# Antibody Fv design against L-dopachrome isomerase

Target, L-dopachrome isomerase from Embryophyta: MPTLNLYTNVPVDTVVASDILKDATKAVAKIIGKPESYVMILLNGSVPIAFAGTEAPAAYGELISIGGLGPSVNGKLSSTIAEILETKLSIDCSRFYIKFYDVQRSFFGFNGSTF

Starting Fv, numbered sequentially along each chain: VH: QVQLVQSGAEVKKPGASVKVSCKASGYTFTKYEISWVRQAPGQGLEWMGVIFNKSSPSYAQKLQGRVTMTTDTSTSTAYMELRSLRSDDTAVYYCARMNFEPDPVWGQGTTVTVSS VL: DIQMTQSPSSLSASVGDRVTITCRASEDIRDELSWYQQKPGKAPKLLIYAADNLETGVPSRFSGSGSGTDFTLTISSLQPEDFATYYCQQDYHWLTFGQGTKLEIK

The two are predicted to dock like this:
Amino acid sequence: MPTLNLYTNVPVDTVVASDILKDATKAVAKIIGKPESYVMILLNGSVPIAFAGTEAPAAYGELISIGGLGPSVNGKLSSTIAEILETKLSIDCSRFYIKFYDVQRSFFGFNGSTF
Amino acid sequence: QVQLVQSGAEVKKPGASVKVSCKASGYTFTKYEISWVRQAPGQGLEWMGVIFNKSSPSYAQKLQGRVTMTTDTSTSTAYMELRSLRSDDTAVYYCARMNFEPDPVWGQGTTVTVSS
Amino acid sequence: DIQMTQSPSSLSASVGDRVTITCRASEDIRDELSWYQQKPGKAPKLLIYAADNLETGVPSRFSGSGSGTDFTLTISSLQPEDFATYYCQQDYHWLTFGQGTKLEIK
Repeated sequence: MPTLNLYTNVPVDTVVASDILKDATKAVAKIIGKPESYVMILLNGSVPIAFAGTEAPAAYGELISIGGLGPSVNGKLSSTIAEILETKLSIDCSRFYIKFYDVQRSFFGFNGSTF
Repeated sequence: QVQLVQSGAEVKKPGASVKVSCKASGYTFTKYEISWVRQAPGQGLEWMGVIFNKSSPSYAQKLQGRVTMTTDTSTSTAYMELRSLRSDDTAVYYCARMNFEPDPVWGQGTTVTVSS
Repeated sequence: DIQMTQSPSSLSASVGDRVTITCRASEDIRDELSWYQQKPGKAPKLLIYAADNLETGVPSRFSGSGSGTDFTLTISSLQPEDFATYYCQQDYHWLTFGQGTKLEIK
């Protein structure tokens, strides 16, 4: 149920995308403390983004989870995802926003029902 | 009727391995995860790990390196193997479909006794 | 890891008594706490999920409360079938059980 939705103005080829999806899945599962089998990562490349008035490489993320979030965990998620984006896409961590959503089971659908 | 049926009791010597099976019926096996929980005599419940279909399993930290969880989707069966057995591994081992979707289902438990 | 500490470890009570069992998490787990009942030789049975939601088929004399770090299971009027061991369990960050509370007949 952890879902990370990433947007970037950087074009992302299929090999690099696959690497990011793998690395993000393992990191999100470990840091949040949820099985990898419930982790979903979306990666949207070549999305128009302006940050601080420039179109230099940037990214935006949303991370939704049923629990497993808090000040310490959120800090680790932010820094770890920023490191993946910097390593794989050369996006500076100062040009990356991520928002965290801790949601109720009944507001998250899966397998034809809710959690 | 959703069921999890486990293999029979095992007696092992220290240093051996044990592999417990858990056969699912009454639901689509590949759509749900299987957790493994153990309980030493007179003790509380201890989560061991979880596997979903053929995905990479997640293990409790203290068991990392000694446990392997697998599935066989053709037989709707989950397996848990614990290696390098010690006397404090004596427990009842449960498989369970826990908490993420419809009412949880537990297997009947498998007693594993580790003795010299 | 998030440690779950139950109180008391055991208690004796009579049929008809009101019983309260507590569970404390070492970290804020919001409302991601479940309560289980286990009888000897049987697998655990879910009673309460998400701190205060009664599982289908569980009698209304069972109730749960709390959020954050402090949680309570209450049995309003004990019945003979309620003598068992009770476990709390968190799944906010990985999965851990409390050590259990054994409820015995007086």

All structures and binding changes described here were computational predictions, not experimental observations.

## 1. Heavy-chain S55A and light-chain E32K

Heavy-chain S55 in CDR-H2 grazed target S37, and light-chain E32 in CDR-L1 formed a salt bridge with target R105. Predicted binding was greatly reduced, and the starting Fv remained the working design. The mutant could not be placed reliably on the target. Putting a positive charge opposite R105 was a plausible cause, though neither edit was tested alone.

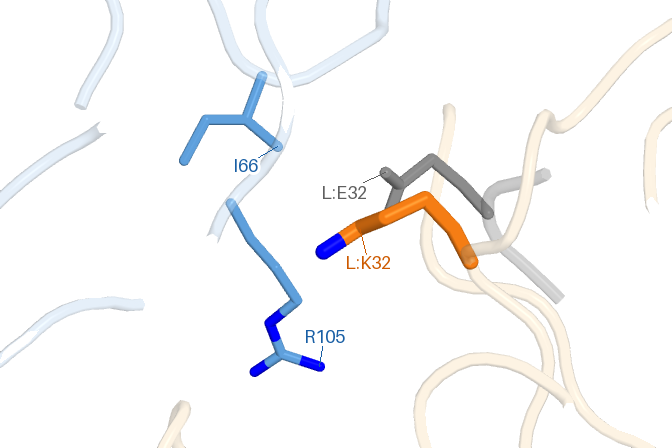
Light-chain E32K near target I66 and R105, with the old side chain gray, the new one orange and target residues blue, as in all close-ups. Dashes in these pictures mark polar contacts in a single prediction; the description keeps to bonds found in a majority of the models.

## 2. Heavy-chain E101L

In CDR-H3, E101 made only a glancing contact with target F110. The edit improved predicted binding and entered the working design. L101 rested against target Y38, F110 and F115, an aromatic patch that probably suited a hydrophobic side chain better than a carboxylate.

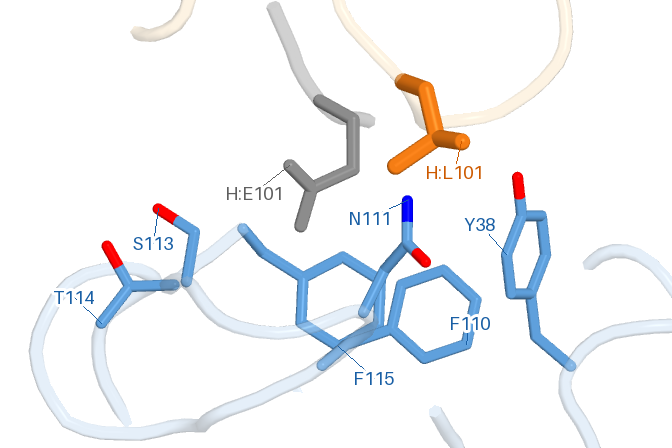
Heavy-chain E101L with target Y38, F110 and F115.

## 3. Heavy-chain N99Y

N99, also in CDR-H3, lay against target Y38 and hydrogen-bonded to it. Predicted binding improved, so Y99 was kept. The tyrosine gave up the hydrogen bond but touched both target P35 and Y38, and heavy-chain S58 also met P35. Broader coverage of this loop may have outweighed the lost bond.

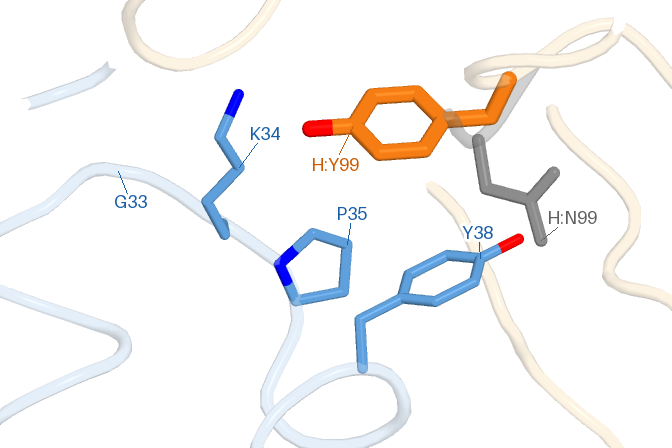
Heavy-chain N99Y beside target P35 and Y38.

## 4. Heavy-chain S56A, light-chain R30K and E32S

Heavy-chain S56 in CDR-H2 brushed target E36. In CDR-L1, light-chain R30 made a salt bridge with target D102 and a hydrogen bond to the V103 backbone, while light-chain E32 paired with target R105.

Predicted binding fell sharply, and the edits were dropped. A56 still brushed E36, but K30 hardly reached target L69 and D102, and S32 had no lasting contact. Losing the salt bridges probably mattered most.

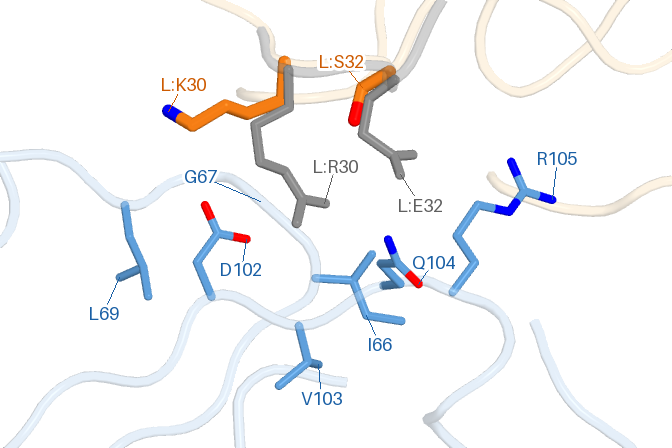
Light-chain R30K and E32S with target D102, V103 and R105.

## 5. Heavy-chain F52Y and light-chain R30K

Heavy-chain F52 in CDR-H2 leaned on target S37, and light-chain R30 held target D102 and V103. This mutant had greatly reduced predicted binding and was set aside. Y52 kept the S37 contact, whereas K30 only skimmed D102. Lysine preserved the charge but apparently could not replace arginine's branched hydrogen-bonding group, although F52Y may also have contributed.

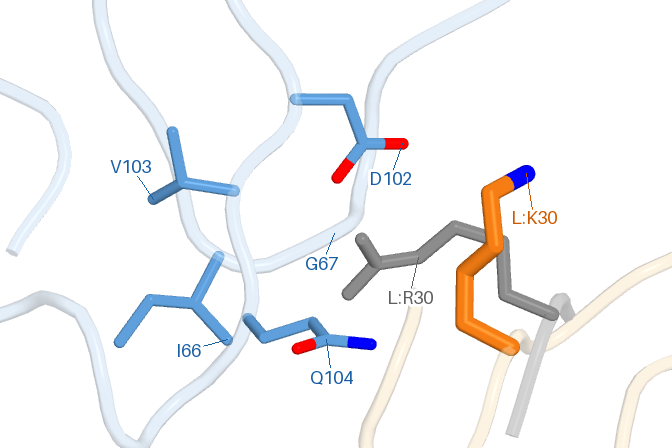
Light-chain R30K facing target D102 and V103.

## 6. Heavy-chain F100K

F100 in CDR-H3 nestled among target M1, K34, I66, R105 and F115. The edit caused a large reduction in predicted binding and was not kept. K100 still touched M1 and R105, and its backbone hydrogen-bonded to R105, but its charge sat near both K34 and R105. Repulsion and the loss of ring packing were the likely costs.

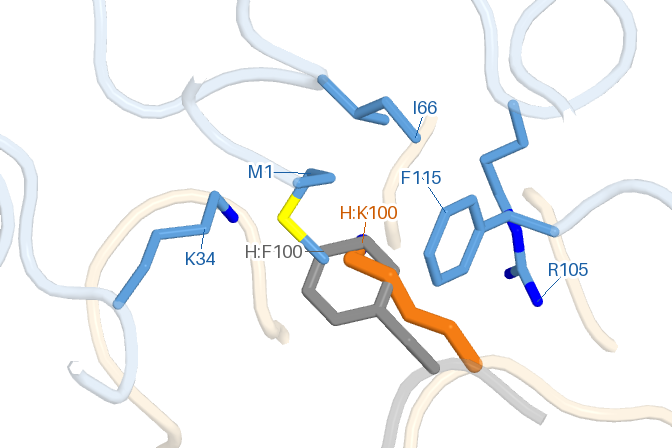
Heavy-chain F100K among target M1, K34, I66, R105 and F115.

## 7. Heavy-chain F100W and light-chain D31L

Heavy-chain F100 occupied that same pocket, while light-chain D31 in CDR-L1 lightly touched target Q104. Predicted binding was much reduced, leaving the working design as it was. W100 kept most of the pocket contacts but lost target F115, and L31 made no stable contact. Light-chain R30 also lost its bond to the target V103 backbone. The larger ring may have shifted the interface, but the two edits could not be separated.

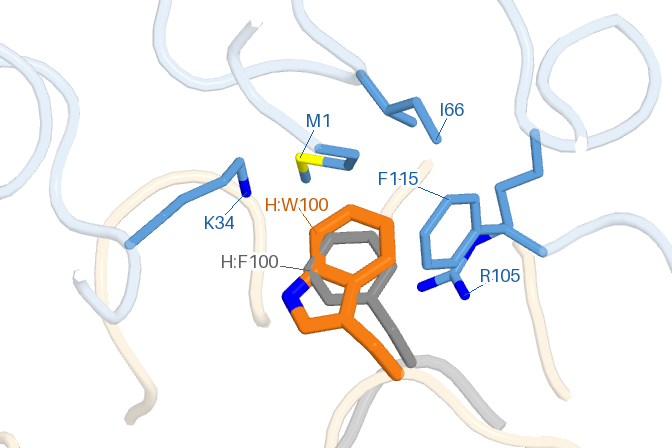
Heavy-chain F100W with target M1, K34, I66, R105 and F115.

## 8. Heavy-chain V50Y and light-chain R30N

Heavy-chain V50 in CDR-H2 contacted target P35, and light-chain R30 engaged target D102 and V103. Predicted binding was reduced, and neither edit was retained. Y50 lay against target K34 and P35 and hydrogen-bonded to the K34 backbone, but N30 no longer held the target. The heavy-chain gains seemed insufficient to offset the missing arginine.

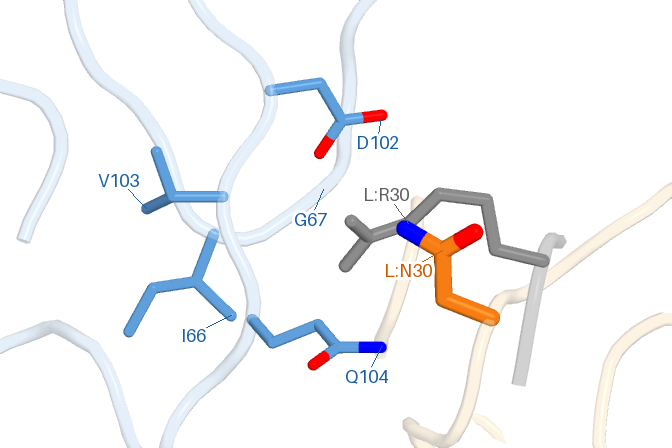
Light-chain R30N near target D102 and V103.

## 9. Heavy-chain Y99D and light-chain Y92W

Heavy-chain Y99 covered target P35 and Y38. Light-chain Y92 in CDR-L3 lay along target G67, G68 and L69, with hydrogen bonds to K34, G68, L69 and D102.

Together the edits improved predicted binding, and both joined the working design. D99 restored a hydrogen bond to Y38. W92 kept the backbone-mediated bonds to K34 and G68 and covered G67 and G68, but lost L69 and D102. Glycines leave the backbone exposed, which may have suited a broad, flat ring, though this mutant could not assign credit to either edit.

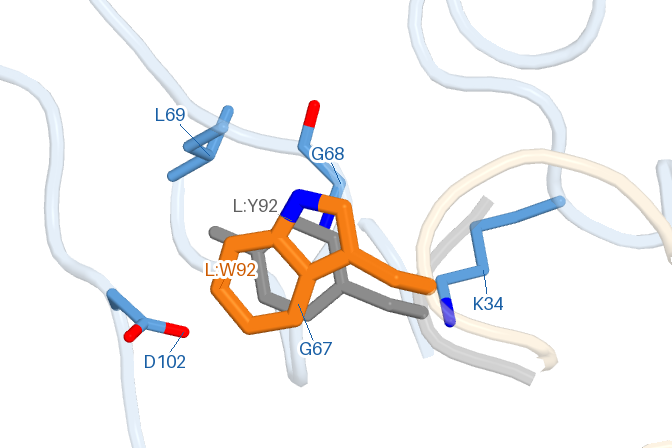
Light-chain Y92W over target G67, G68 and L69.

## 10. Heavy-chain F100K

F100 now touched target M1, K34, Y38, I66, R105 and F115, and its backbone hydrogen-bonded to R105. With lysine there, predicted binding dropped steeply, so F100 stayed. K100 bonded to the F115 backbone but lost the pocket packing and sat close to the positive R105, again suggesting a poor site for a cation.

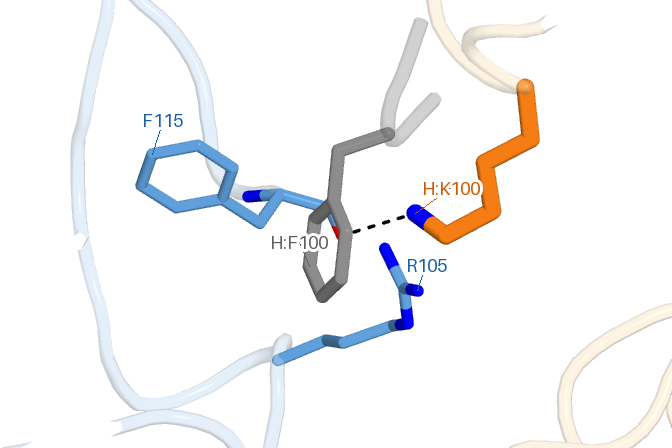
Heavy-chain F100K with target R105 and F115, the old binder laid onto the new pose.

## 11. Light-chain W92Y

W92 covered target G67 and G68, with backbone hydrogen bonds to K34 and G68. Reverting it greatly reduced predicted binding, and W92 was retained. Y92 kept those contacts and regained its bonds to target L69 and D102, so the contacts did not explain the loss. The single edit nevertheless showed that tryptophan was favored in this background.

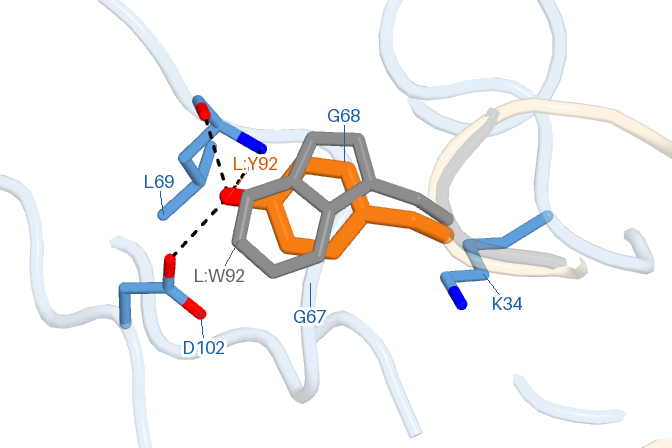
Light-chain W92Y with target G67, G68, L69 and D102.

## 12. Light-chain R30S

R30 paired with target D102, bonded to the V103 backbone and lay against Q104. Predicted binding was strongly reduced, and the edit was discarded. S30 only grazed Q104. Made alone, this edit supported the view that arginine's reach, charge and hydrogen bonding anchored the Fv to this target strand.

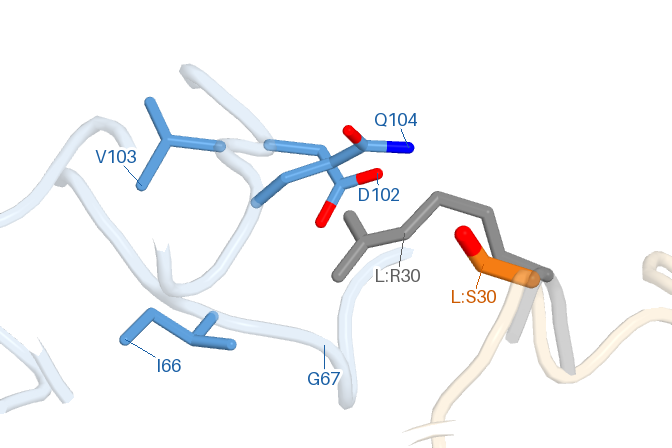
Light-chain R30S opposite target D102, V103 and Q104.

## 13. Heavy-chain D99N and F100G

D99 hydrogen-bonded to target Y38, and F100 filled the pocket lined by target M1, I66 and F115. The pair reduced predicted binding by a wide margin and was not adopted. N99 touched Y38 without the hydrogen bond, and G100 kept only the backbone bond to target R105. Emptying the pocket was probably the larger cost.

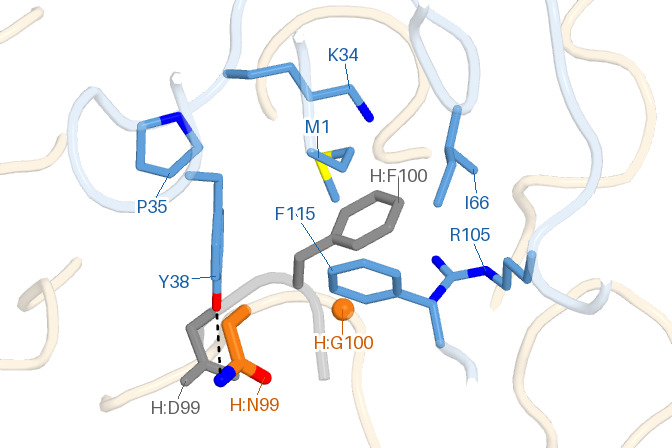
Heavy-chain F100G and D99N with target M1, Y38, I66, R105 and F115.

## 14. Heavy-chain F100K, light-chain D31E and W94Y

Heavy-chain F100 sat in its pocket, and light-chain D31 brushed target Q104. Light-chain W94 in CDR-L3 contacted target K30 and G33, with a backbone bond to G33.

Predicted binding was severely reduced, and the working design stood. No dependable bound arrangement emerged. Given its earlier effects, F100K could have accounted for this, so little was learned about the light-chain edits.

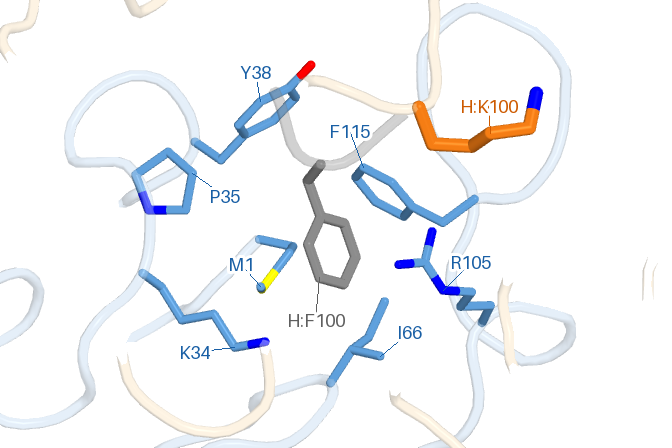
Heavy-chain F100K near target M1, K34, R105 and F115, the mutant laid onto the earlier design's pose.

## 15. Heavy-chain L101D and light-chain H93Y

Heavy-chain L101 rested on target F115. Light-chain H93 in CDR-L3 touched target G33 and hydrogen-bonded to the backbone of I32 at a helix end.

A large reduction in predicted binding ruled the mutant out. D101 made no lasting contact, Y93 touched I32 and G33 without the hydrogen bond, and heavy-chain F100 lost its contact with target I66. An acid beside the aromatic patch again appeared unfavorable, though either edit could have been responsible.

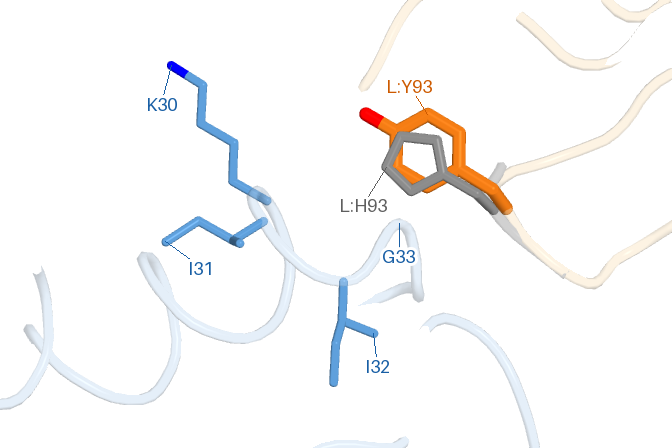
Light-chain H93Y beside target I32 and G33.

## 16. Heavy-chain S56E and S58L, light-chain W94Y

Neither heavy-chain serine in CDR-H2 had a stable target contact, while light-chain W94 lay against target K30 and G33.

Predicted binding improved, and all three edits were carried forward. L58 settled against target K30, G33 and K34, whereas E56 only skimmed K26 and E36. Y94 kept the backbone bond to G33 and added a bond to the K30 backbone. Both the added nonpolar surface and the new hydrogen bond could have helped, but no edit was isolated.

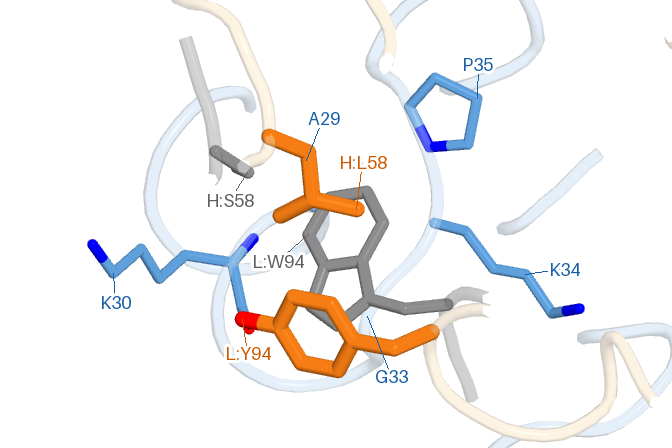
Light-chain W94Y and heavy-chain S58L around target K30, G33 and K34.

## 17. Heavy-chain F52A and E56G

F52 lay across target E36 and S37, and E56 was at the fringe of K26 and E36. The mutant showed reduced predicted binding and was not taken up. A52 scarcely reached S37. The G56 backbone bonded to E36, but heavy-chain S55 lost its own bond there. Removing the ring probably left this loop less well covered, though E56G may have shared the cost.

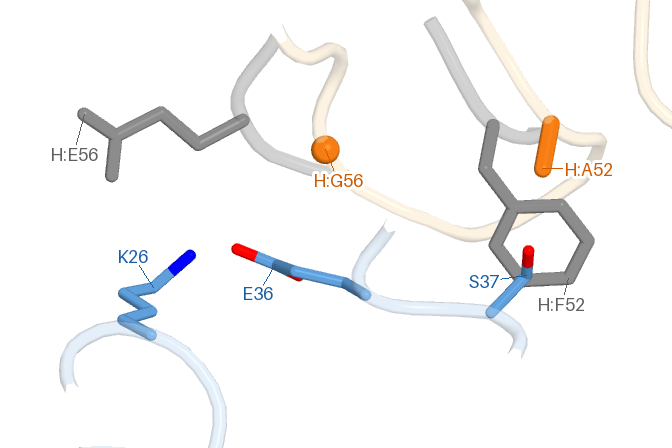
Heavy-chain F52A and E56G with target K26, E36 and S37.

## 18. Heavy-chain F100K and P102I, light-chain W92Y

Heavy-chain F100 contacted target M1, R105 and F115, while heavy-chain P102 in CDR-H3 had no lasting contact. Light-chain W92 lay on target G67, G68 and D102.

Predicted binding was far lower, so the edits were rejected. K100 lost the packing and sat near the positive R105, I102 stayed off the target, and Y92 bonded to target L69 and D102. F100K and W92Y had each been costly alone, and probably were here too.

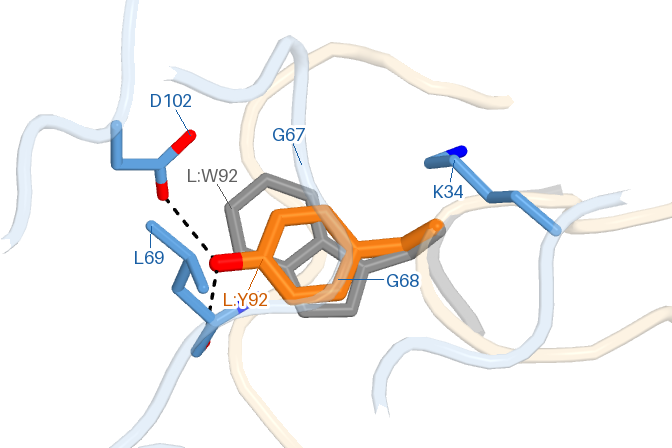
Light-chain W92Y against target G67, G68, L69 and D102.

## The best design

Mutant 16 was the best overall, with a confidently modelled interface and greatly improved predicted binding over the start. It carried heavy-chain S56E, S58L, N99D and E101L, and light-chain Y92W and W94Y.

Final sequence: VH: QVQLVQSGAEVKKPGASVKVSCKASGYTFTKYEISWVRQAPGQGLEWMGVIFNKSEPLYAQKLQGRVTMTTDTSTSTAYMELRSLRSDDTAVYYCARMDFLPDPVWGQGTTVTVSS VL: DIQMTQSPSSLSASVGDRVTITCRASEDIRDELSWYQQKPGKAPKLLIYAADNLETGVPSRFSGSGSGTDFTLTISSLQPEDFATYYCQQDWHYLTFGQGTKLEIK

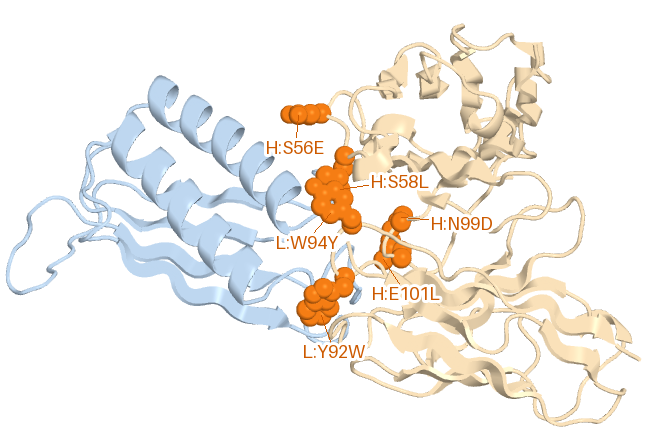
The final complex, with the target pale blue, the binder pale orange and side chains that differ from the start as orange spheres.

## What the target wanted from a binder

The predictions favored phenylalanine at heavy-chain 100, against target M1, R105 and F115, with a hydrophobic leucine at heavy-chain 101. On the light chain they favored arginine at 30 for target D102 and V103, and tryptophan at 92 over target G67 and G68. These preferences were all supported by single edits.

With less direct evidence, they favored acids at light-chain 32 and 91 facing target R105. Along target K30 to Y38, the favored arrangement combined hydrogen bonds from light-chain H93 and Y94 and heavy-chain D99 with packing by heavy-chain F52 and L58.

The predictions argued against positive charge near target R105, acids at heavy-chain 101, and shrinking heavy-chain F100. Even conservative-looking replacements, such as light-chain R30K and heavy-chain F100W, appeared only in mutants with reduced predicted binding, and light-chain W92Y showed that extra hydrogen bonds did not guarantee a gain.